# Shaping a nanobody interface on a dienelactone hydrolase domain

The target was a bacterial dienelactone hydrolase domain-containing protein: MSAVDYTVDGQTYEGYFLAPEGKTNLPVVAIAHAWGGLGDNEIQKAGRVVNELGYAAFAMDVYGKGKRGTTVEENQALMNPLVGNRAELQKRLAGGLAAAKAQPGVDASKAAAIGFCFGGLCVLDMARAGMDLLGVASFHGLFNPADNIPSPKISTKVLIEHGWLDPMAPPADVLAIAKEMSDAGADWQMHAHGQSYHAFTTLGANNMDMGTVYNADADRRSFASLKLFLEELF

The starting binder was a nanobody: QVQLVESGGGLVRPGGSLRLSCAASGSIIRGYILGWYRQAPGKQRELVARIIGREDTKYADSVKGRFTISRDNAKNAVYLQMNSLKPEDTAVYYCNAGHLLKPGEEYWGQGTQVTVSS

This is the structural model for those sequences.
Amino acid sequence: MSAVDYTVDGQTYEGYFLAPEGKTNLPVVAIAHAWGGLGDNEIQKAGRVVNELGYAAFAMDVYGKGKRGTTVEENQALMNPLVGNRAELQKRLAGGLAAAKAQPGVDASKAAAIGFCFGGLCVLDMARAGMDLLGVASFHGLFNPADNIPSPKISTKVLIEHGWLDPMAPPADVLAIAKEMSDAGADWQMHAHGQSYHAFTTLGANNMDMGTVYNADADRRSFASLKLFLEELF
Amino acid sequence: QVQLVESGGGLVRPGGSLRLSCAASGSIIRGYILGWYRQAPGKQRELVARIIGREDTKYADSVKGRFTISRDNAKNAVYLQMNSLKPEDTAVYYCNAGHLLKPGEEYWGQGTQVTVSS
């Protein structure tokens, strides 16, 4: 593990960097974490980016150094203020992207971001805010528009990996994000997994009553779509 | 739009039992924290119990071991089984549904009266 401290508005964040050994001029994939904060799931995703795709990976810390949740209440206390203040969220994401681009061996002109759950909303905000990256991919994410950017113009390429049965993003939200991306002029695409719920890439997720369920086929298929998407970008 | 309708309140003697039900319209059960709150005259509304999924429950200390929250996704309903009732449990009981991941997306029922008296 290569922990990386970085500063945004005088506050310290602790990201995680992983790269193929002995390589330079690497594309980098920034990773936005789920609502519990930067943890083992995000490190696992970073490992997949490096080992299966051959790119550098930077897991961003959206909450701040040492700030993680282990209960629903703790996770909400960390996530909700940022969902309710999109300008602050976007500022932290810009800092994480800058930290990712600054890592050894990285080609700063070849950056993308991926995100899971809350992190899916994060990377869509990176695109909405016009951040300097080639593309974003949202996995079982939230689609709520950014109140501070009501009519975004998006030049970043967008991939959405969506669980059709996801109760956190019902069909009306899916239609709304499709309309927003089209109105924004984005080159966007969506892969909907008809049998998948929220958290379909999260190892160990098995709560059917809440609709948070891992799906091995959708995890594999969505990652294959990501591979093709990133090959096009880089 | 989502509506929550409570039922099952009433008058009961100390030591008795009641079961509250909350029927939800729409597809609110998944993706929401479901809960029961109560408000006694002259007091602030307080959390009684909440449930996330089927098994992730929390209870106020004053009701632990006596009350049980549960949900039935097929019936789009949440329940509060209240045993060993005490006079201090007298209150209006409200059903609540708050979205797990979308702050501010929250719904309240109109309440049902529970009265525990000799």

The site combined helical target residues, including Glu73, Gln76, Met79 and Asp173, with loops bearing Trp35, Pro167, Met168, Asp209 and Met210. All three of the nanobody's binding loops, CDR1, CDR2 and CDR3, reached this surface. Residues are numbered sequentially along each chain, without an antibody numbering scheme.

All structures and changes in binding described here were computational predictions, not experimental observations. Each candidate was made from, and compared with, the best design so far, called the parent sequence.

## The CDR3 pocket and its surroundings

The first candidate changed tyrosine 32 to phenylalanine, lysine 58 to aspartate, leucine 101 to phenylalanine and lysine 102 to arginine. Predicted affinity fell. In CDR3, Phe101 occupied the same largely hydrophobic pocket as leucine, lined by target Trp35, Met79, Cys117, Leu142, Met168 and His198. Arg102 kept the salt bridge to target Asp173 but lost a hydrogen bond to the Met168 backbone. Binder positions 32 and 58 gave up marginal contacts, and no single replacement could be blamed.

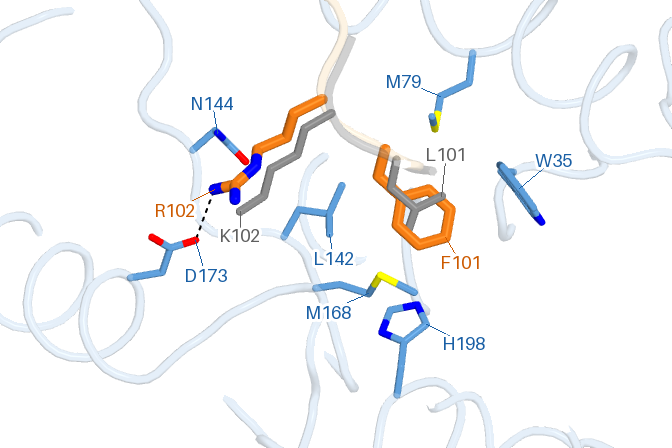
Leucine 101 to phenylalanine and lysine 102 to arginine near target Trp35, Met168 and Asp173, with old side chains gray, new ones orange and target residues blue. Only one of the repeated predictions is pictured each time, with dashes for its possible hydrogen bonds; some don't hold up in repeat predictions, and the text doesn't count them.

Changing glutamate 55 to aspartate in CDR2 was predicted to be tolerated, without benefit. Neither acid made a lasting contact with the target, and a new backbone hydrogen bond between binder Gly31 and target Met210 brought no evident gain.

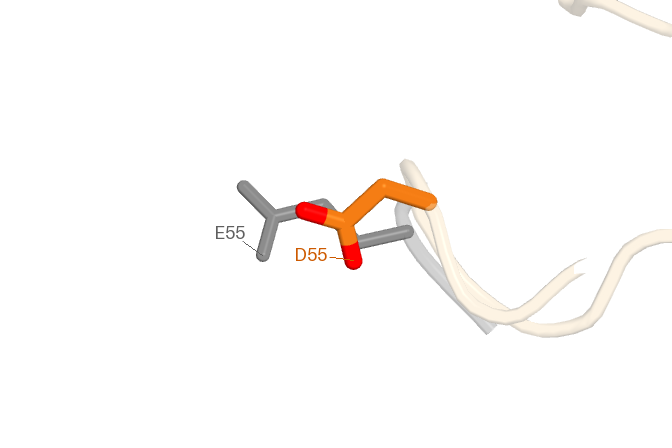
Glutamate 55 to aspartate, with no target residue near enough to show.

The next candidate combined arginine 30 to lysine, arginine 54 to asparagine, lysine 58 to leucine and leucine 101 to phenylalanine. Predicted affinity stayed about level. In CDR1, Lys30 preserved the contact with target Pro167 and the hydrogen bond to the Met208 backbone, but no longer lay against Asp209 and Met210. Asn54 lost the salt bridge to target Asp209. Phe101 again filled the pocket, suggesting that its ring alone did not explain the first candidate's decline.

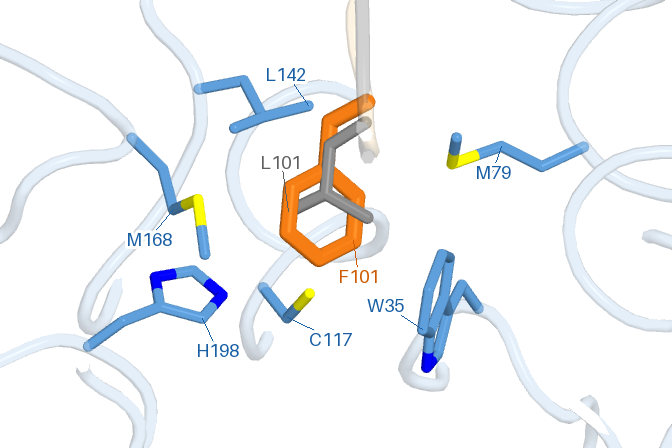
Leucine 101 to phenylalanine among target Trp35, Met79, Cys117, Leu142, Met168 and His198.

The predicted effect of changing proline 103 to arginine was neutral. Proline had rested on target Asn80 and Val83, whereas arginine met Asn80 and Gly84, apparently an even exchange. The starting design remained the parent sequence.

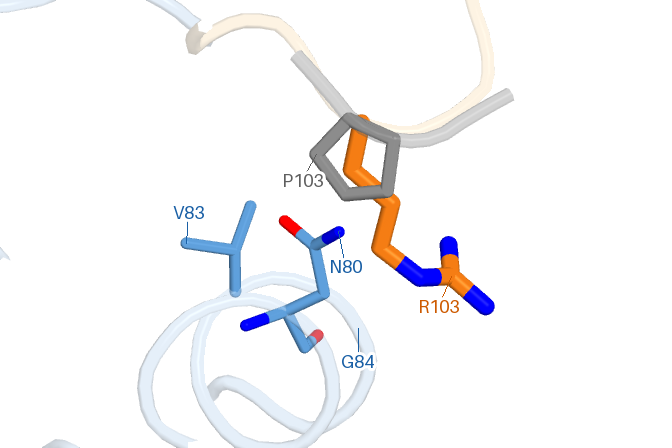
Proline 103 to arginine beside target Asn80, Val83 and Gly84.

## The CDR1 and CDR2 surface

A candidate carrying arginine 30 to isoleucine, glycine 31 to lysine, glycine 53 to isoleucine and proline 103 to glycine was predicted to bind much more weakly. It could not be placed reliably on the target, so contacts offered no explanation. Both original glycines had grazed target Met210, and larger residues there may have caused crowding.

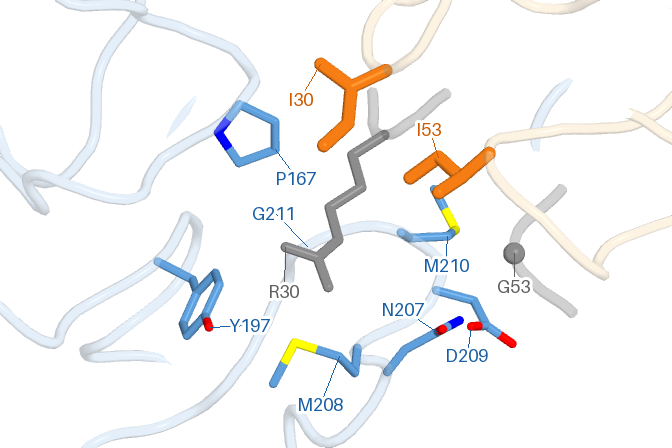
Arginine 30 to isoleucine and glycine 53 to isoleucine, shown with target Pro167, Tyr197 and Asn207 through Gly211.

Changing lysine 58 to histidine left predicted affinity essentially unchanged. Lysine had only brushed target Glu73, so there was probably little to lose when histidine made no persistent contact.

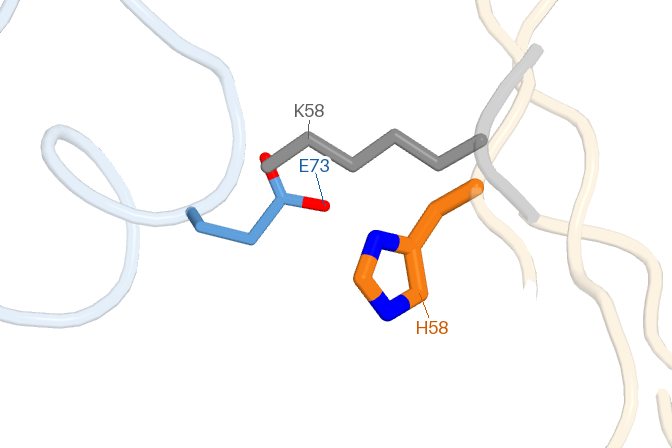
Lysine 58 to histidine near target Glu73.

The replacement of arginine 54 to lysine was predicted to be tolerated, with no gain. Lysine stayed against target Asp209 without forming arginine's salt bridge. That ion pair apparently contributed little, as often happens where water competes for the charges.

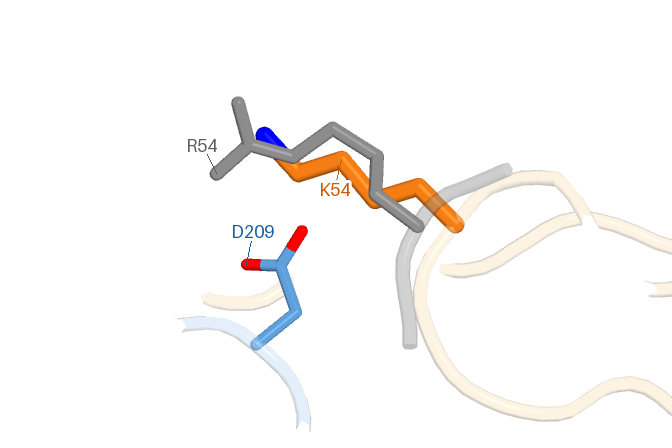
Arginine 54 to lysine beside target Asp209.

Another candidate changed arginine 30 to valine, glycine 53 to valine, arginine 54 to lysine and lysine 102 to asparagine. Its predicted affinity decreased. Val30 retained only the contact with target Pro167, and neutral Asn102 could not form a salt bridge with target Asp173. These losses plausibly outweighed new contacts with target Asp209 from binder Gly31, Val53 and Arg71, although their separate costs were unknown. The parent sequence was kept.

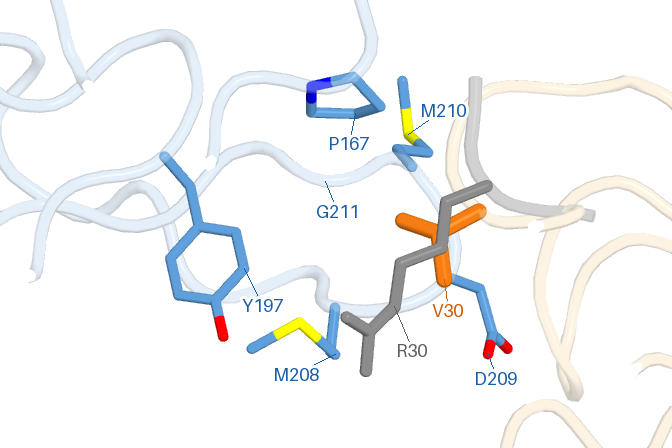
Arginine 30 to valine near target Pro167, Met208, Asp209 and Met210.

## The pocket and the target loops beside it

With the single change of leucine 101 to methionine, predicted affinity rose. Methionine touched the same pocket residues as leucine, while binder Lys102 lost its contact with target Asn144, so the contacts alone did not explain the gain. The flexible, unbranched side chain, with its polarizable sulfur, may have fitted the aromatic and sulfur-rich lining more closely. This candidate became the parent sequence.

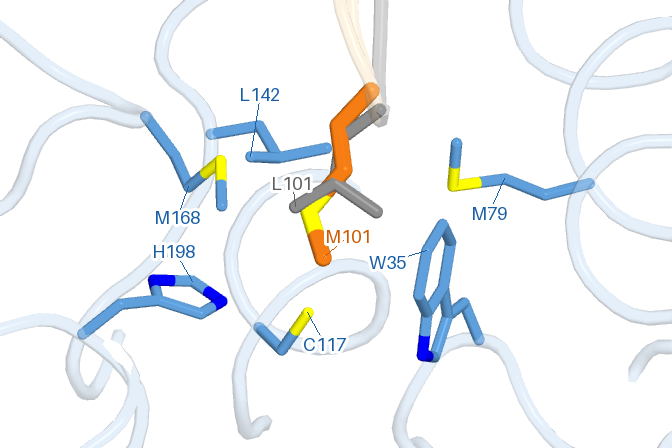
Leucine 101 to methionine among target Trp35, Met79, Cys117, Leu142, Met168 and His198.

Changing arginine 54 to proline made little difference to predicted affinity. Proline only skimmed target Asp209, and binder Arg30 lost its packing against target Asp209 and Met210. The salt bridge from position 54 again appeared dispensable, but the replacement was not adopted.

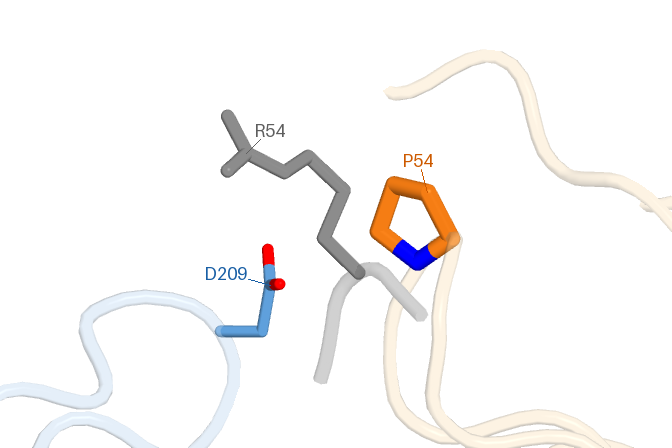
Arginine 54 to proline beside target Asp209.

For glycine 31 to proline, the predicted effect was negligible. The ring settled against target Pro167 and Met168, which glycine had scarcely reached. Losses elsewhere may have offset this: binder Met101 no longer contacted target His198, and framework Asn73 lost its hydrogen bond to target Asp209, although the binder's Arg54 backbone gained one. The parent sequence stayed as it was.

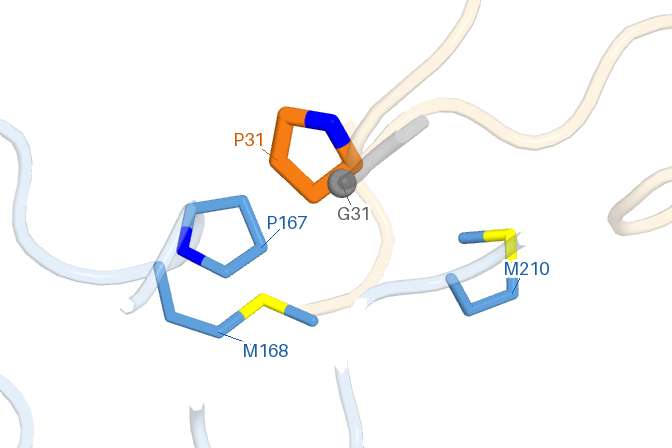
Glycine 31 to proline near target Pro167, Met168 and Met210.

## Charge and packing across the three binding loops

Together, arginine 30 to leucine, arginine 50 to histidine, lysine 102 to valine and proline 103 to serine were predicted to be severely damaging. His50 lost the salt bridge to target Glu73, and Val102 lost the one to target Asp173. Leu30 could not supply the hydrogen bond to the target's Met208 backbone, and Ser103 no longer reached target Val83. Removing several polar anchors at once was the likely cause.

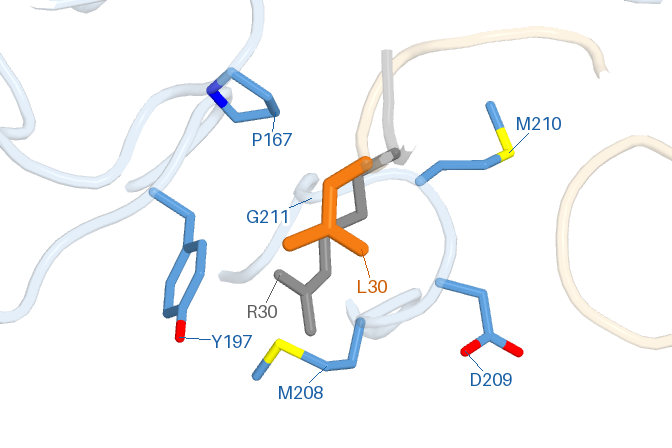
Arginine 30 to leucine near target Pro167, Met208, Asp209 and Met210.

The following candidate changed isoleucine 28 to phenylalanine, glycine 53 to glutamate, arginine 54 to glutamate and methionine 101 to tyrosine. Predicted affinity fell sharply. Position 28 remained out of steady contact, and Glu53 gained a hydrogen bond to target Asn207, but Glu54 put a negative charge beside target Asp209. Such repulsion could cost more than merely losing the salt bridge. Tyr101 kept the pocket contacts, though its bulk and hydroxyl group may have suited that lining poorly.

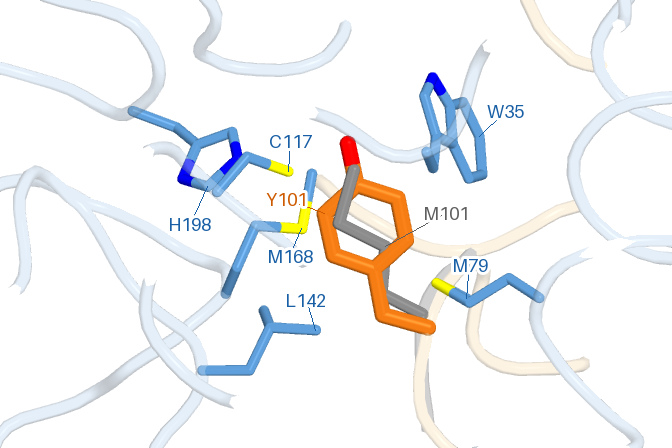
Methionine 101 to tyrosine among target Trp35, Met79, Cys117, Leu142, Met168 and His198.

Combining arginine 30 to tyrosine, glycine 31 to methionine, methionine 101 to valine and proline 103 to tryptophan had a strongly negative predicted effect. No dependable bound arrangement emerged, leaving the cause uncertain. Valine may have underfilled the pocket while the bulky newcomers crowded neighboring surfaces. The parent sequence still differed from the start only by Met101.

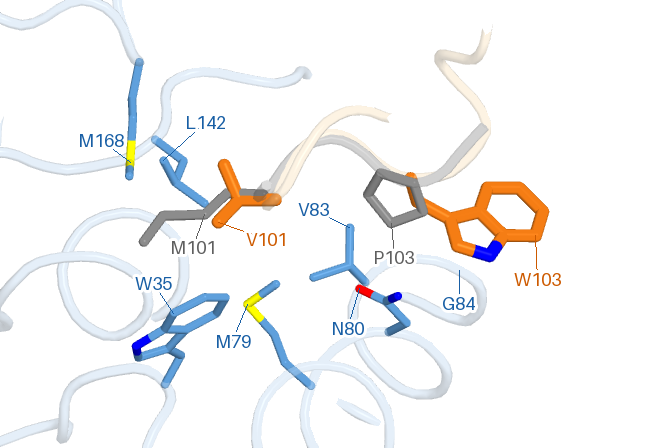
Methionine 101 to valine and proline 103 to tryptophan, shown with target Trp35, Met79, Asn80, Val83 and Met168.

A candidate with isoleucine 29 to threonine, glycine 31 to proline, arginine 54 to proline and glycine 98 to glutamate was predicted to bind more tightly. In CDR3, Glu98 formed a hydrogen bond to target Gln76, where glycine had made no steady contact. Pro31 again lay on target Pro167 and Met168, Pro54 gave up the salt bridge to target Asp209, and position 29 stayed off the target. Each proline had been neutral alone, making the new hydrogen bond a plausible contributor, but Thr29 or a joint effect could not be excluded. All four replacements were kept.

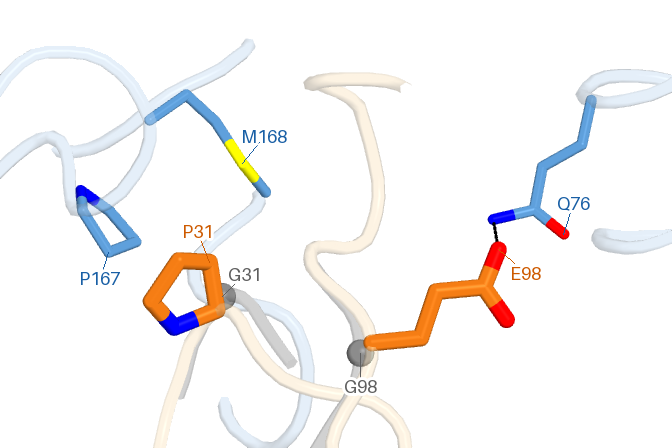
Glycine 31 to proline and glycine 98 to glutamate near target Gln76, Pro167 and Met168.

## The whole interface

The best design carried Thr29, Pro31, Pro54, Glu98 and Met101. Its interface was modelled with confidence, and it was predicted to bind far more tightly than the starting nanobody.

Its sequence was: QVQLVESGGGLVRPGGSLRLSCAASGSITRPYILGWYRQAPGKQRELVARIIGPEDTKYADSVKGRFTISRDNAKNAVYLQMNSLKPEDTAVYYCNAEHLMKPGEEYWGQGTQVTVSS

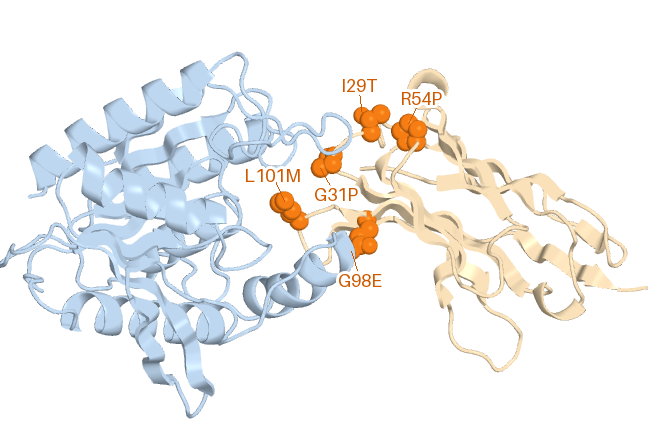
The final complex, with the target pale blue, the binder pale orange and side chains that differ from the start as orange spheres.

The predictions favored a hydrophobic CDR3 center, with Leu100 against target Trp35 and a flexible methionine at position 101 in the pocket. Around it, the best design kept positive side chains at binder positions 50 and 102, facing target Glu73 and Asp173, and a long hydrogen bond donor at position 30 for the target's Met208 backbone. Support for these three anchors came only from combined replacements. A glutamate at position 98, reaching target Gln76, was favored in company with Thr29, Pro31 and Pro54.

Binder positions 54, 55, 58 and 103 accepted the single replacements tried. The predictions disfavored combinations that stripped away the polar anchors, placed acidic residues beside target Asp209, introduced large side chains at position 31, or put valine or tyrosine in the pocket.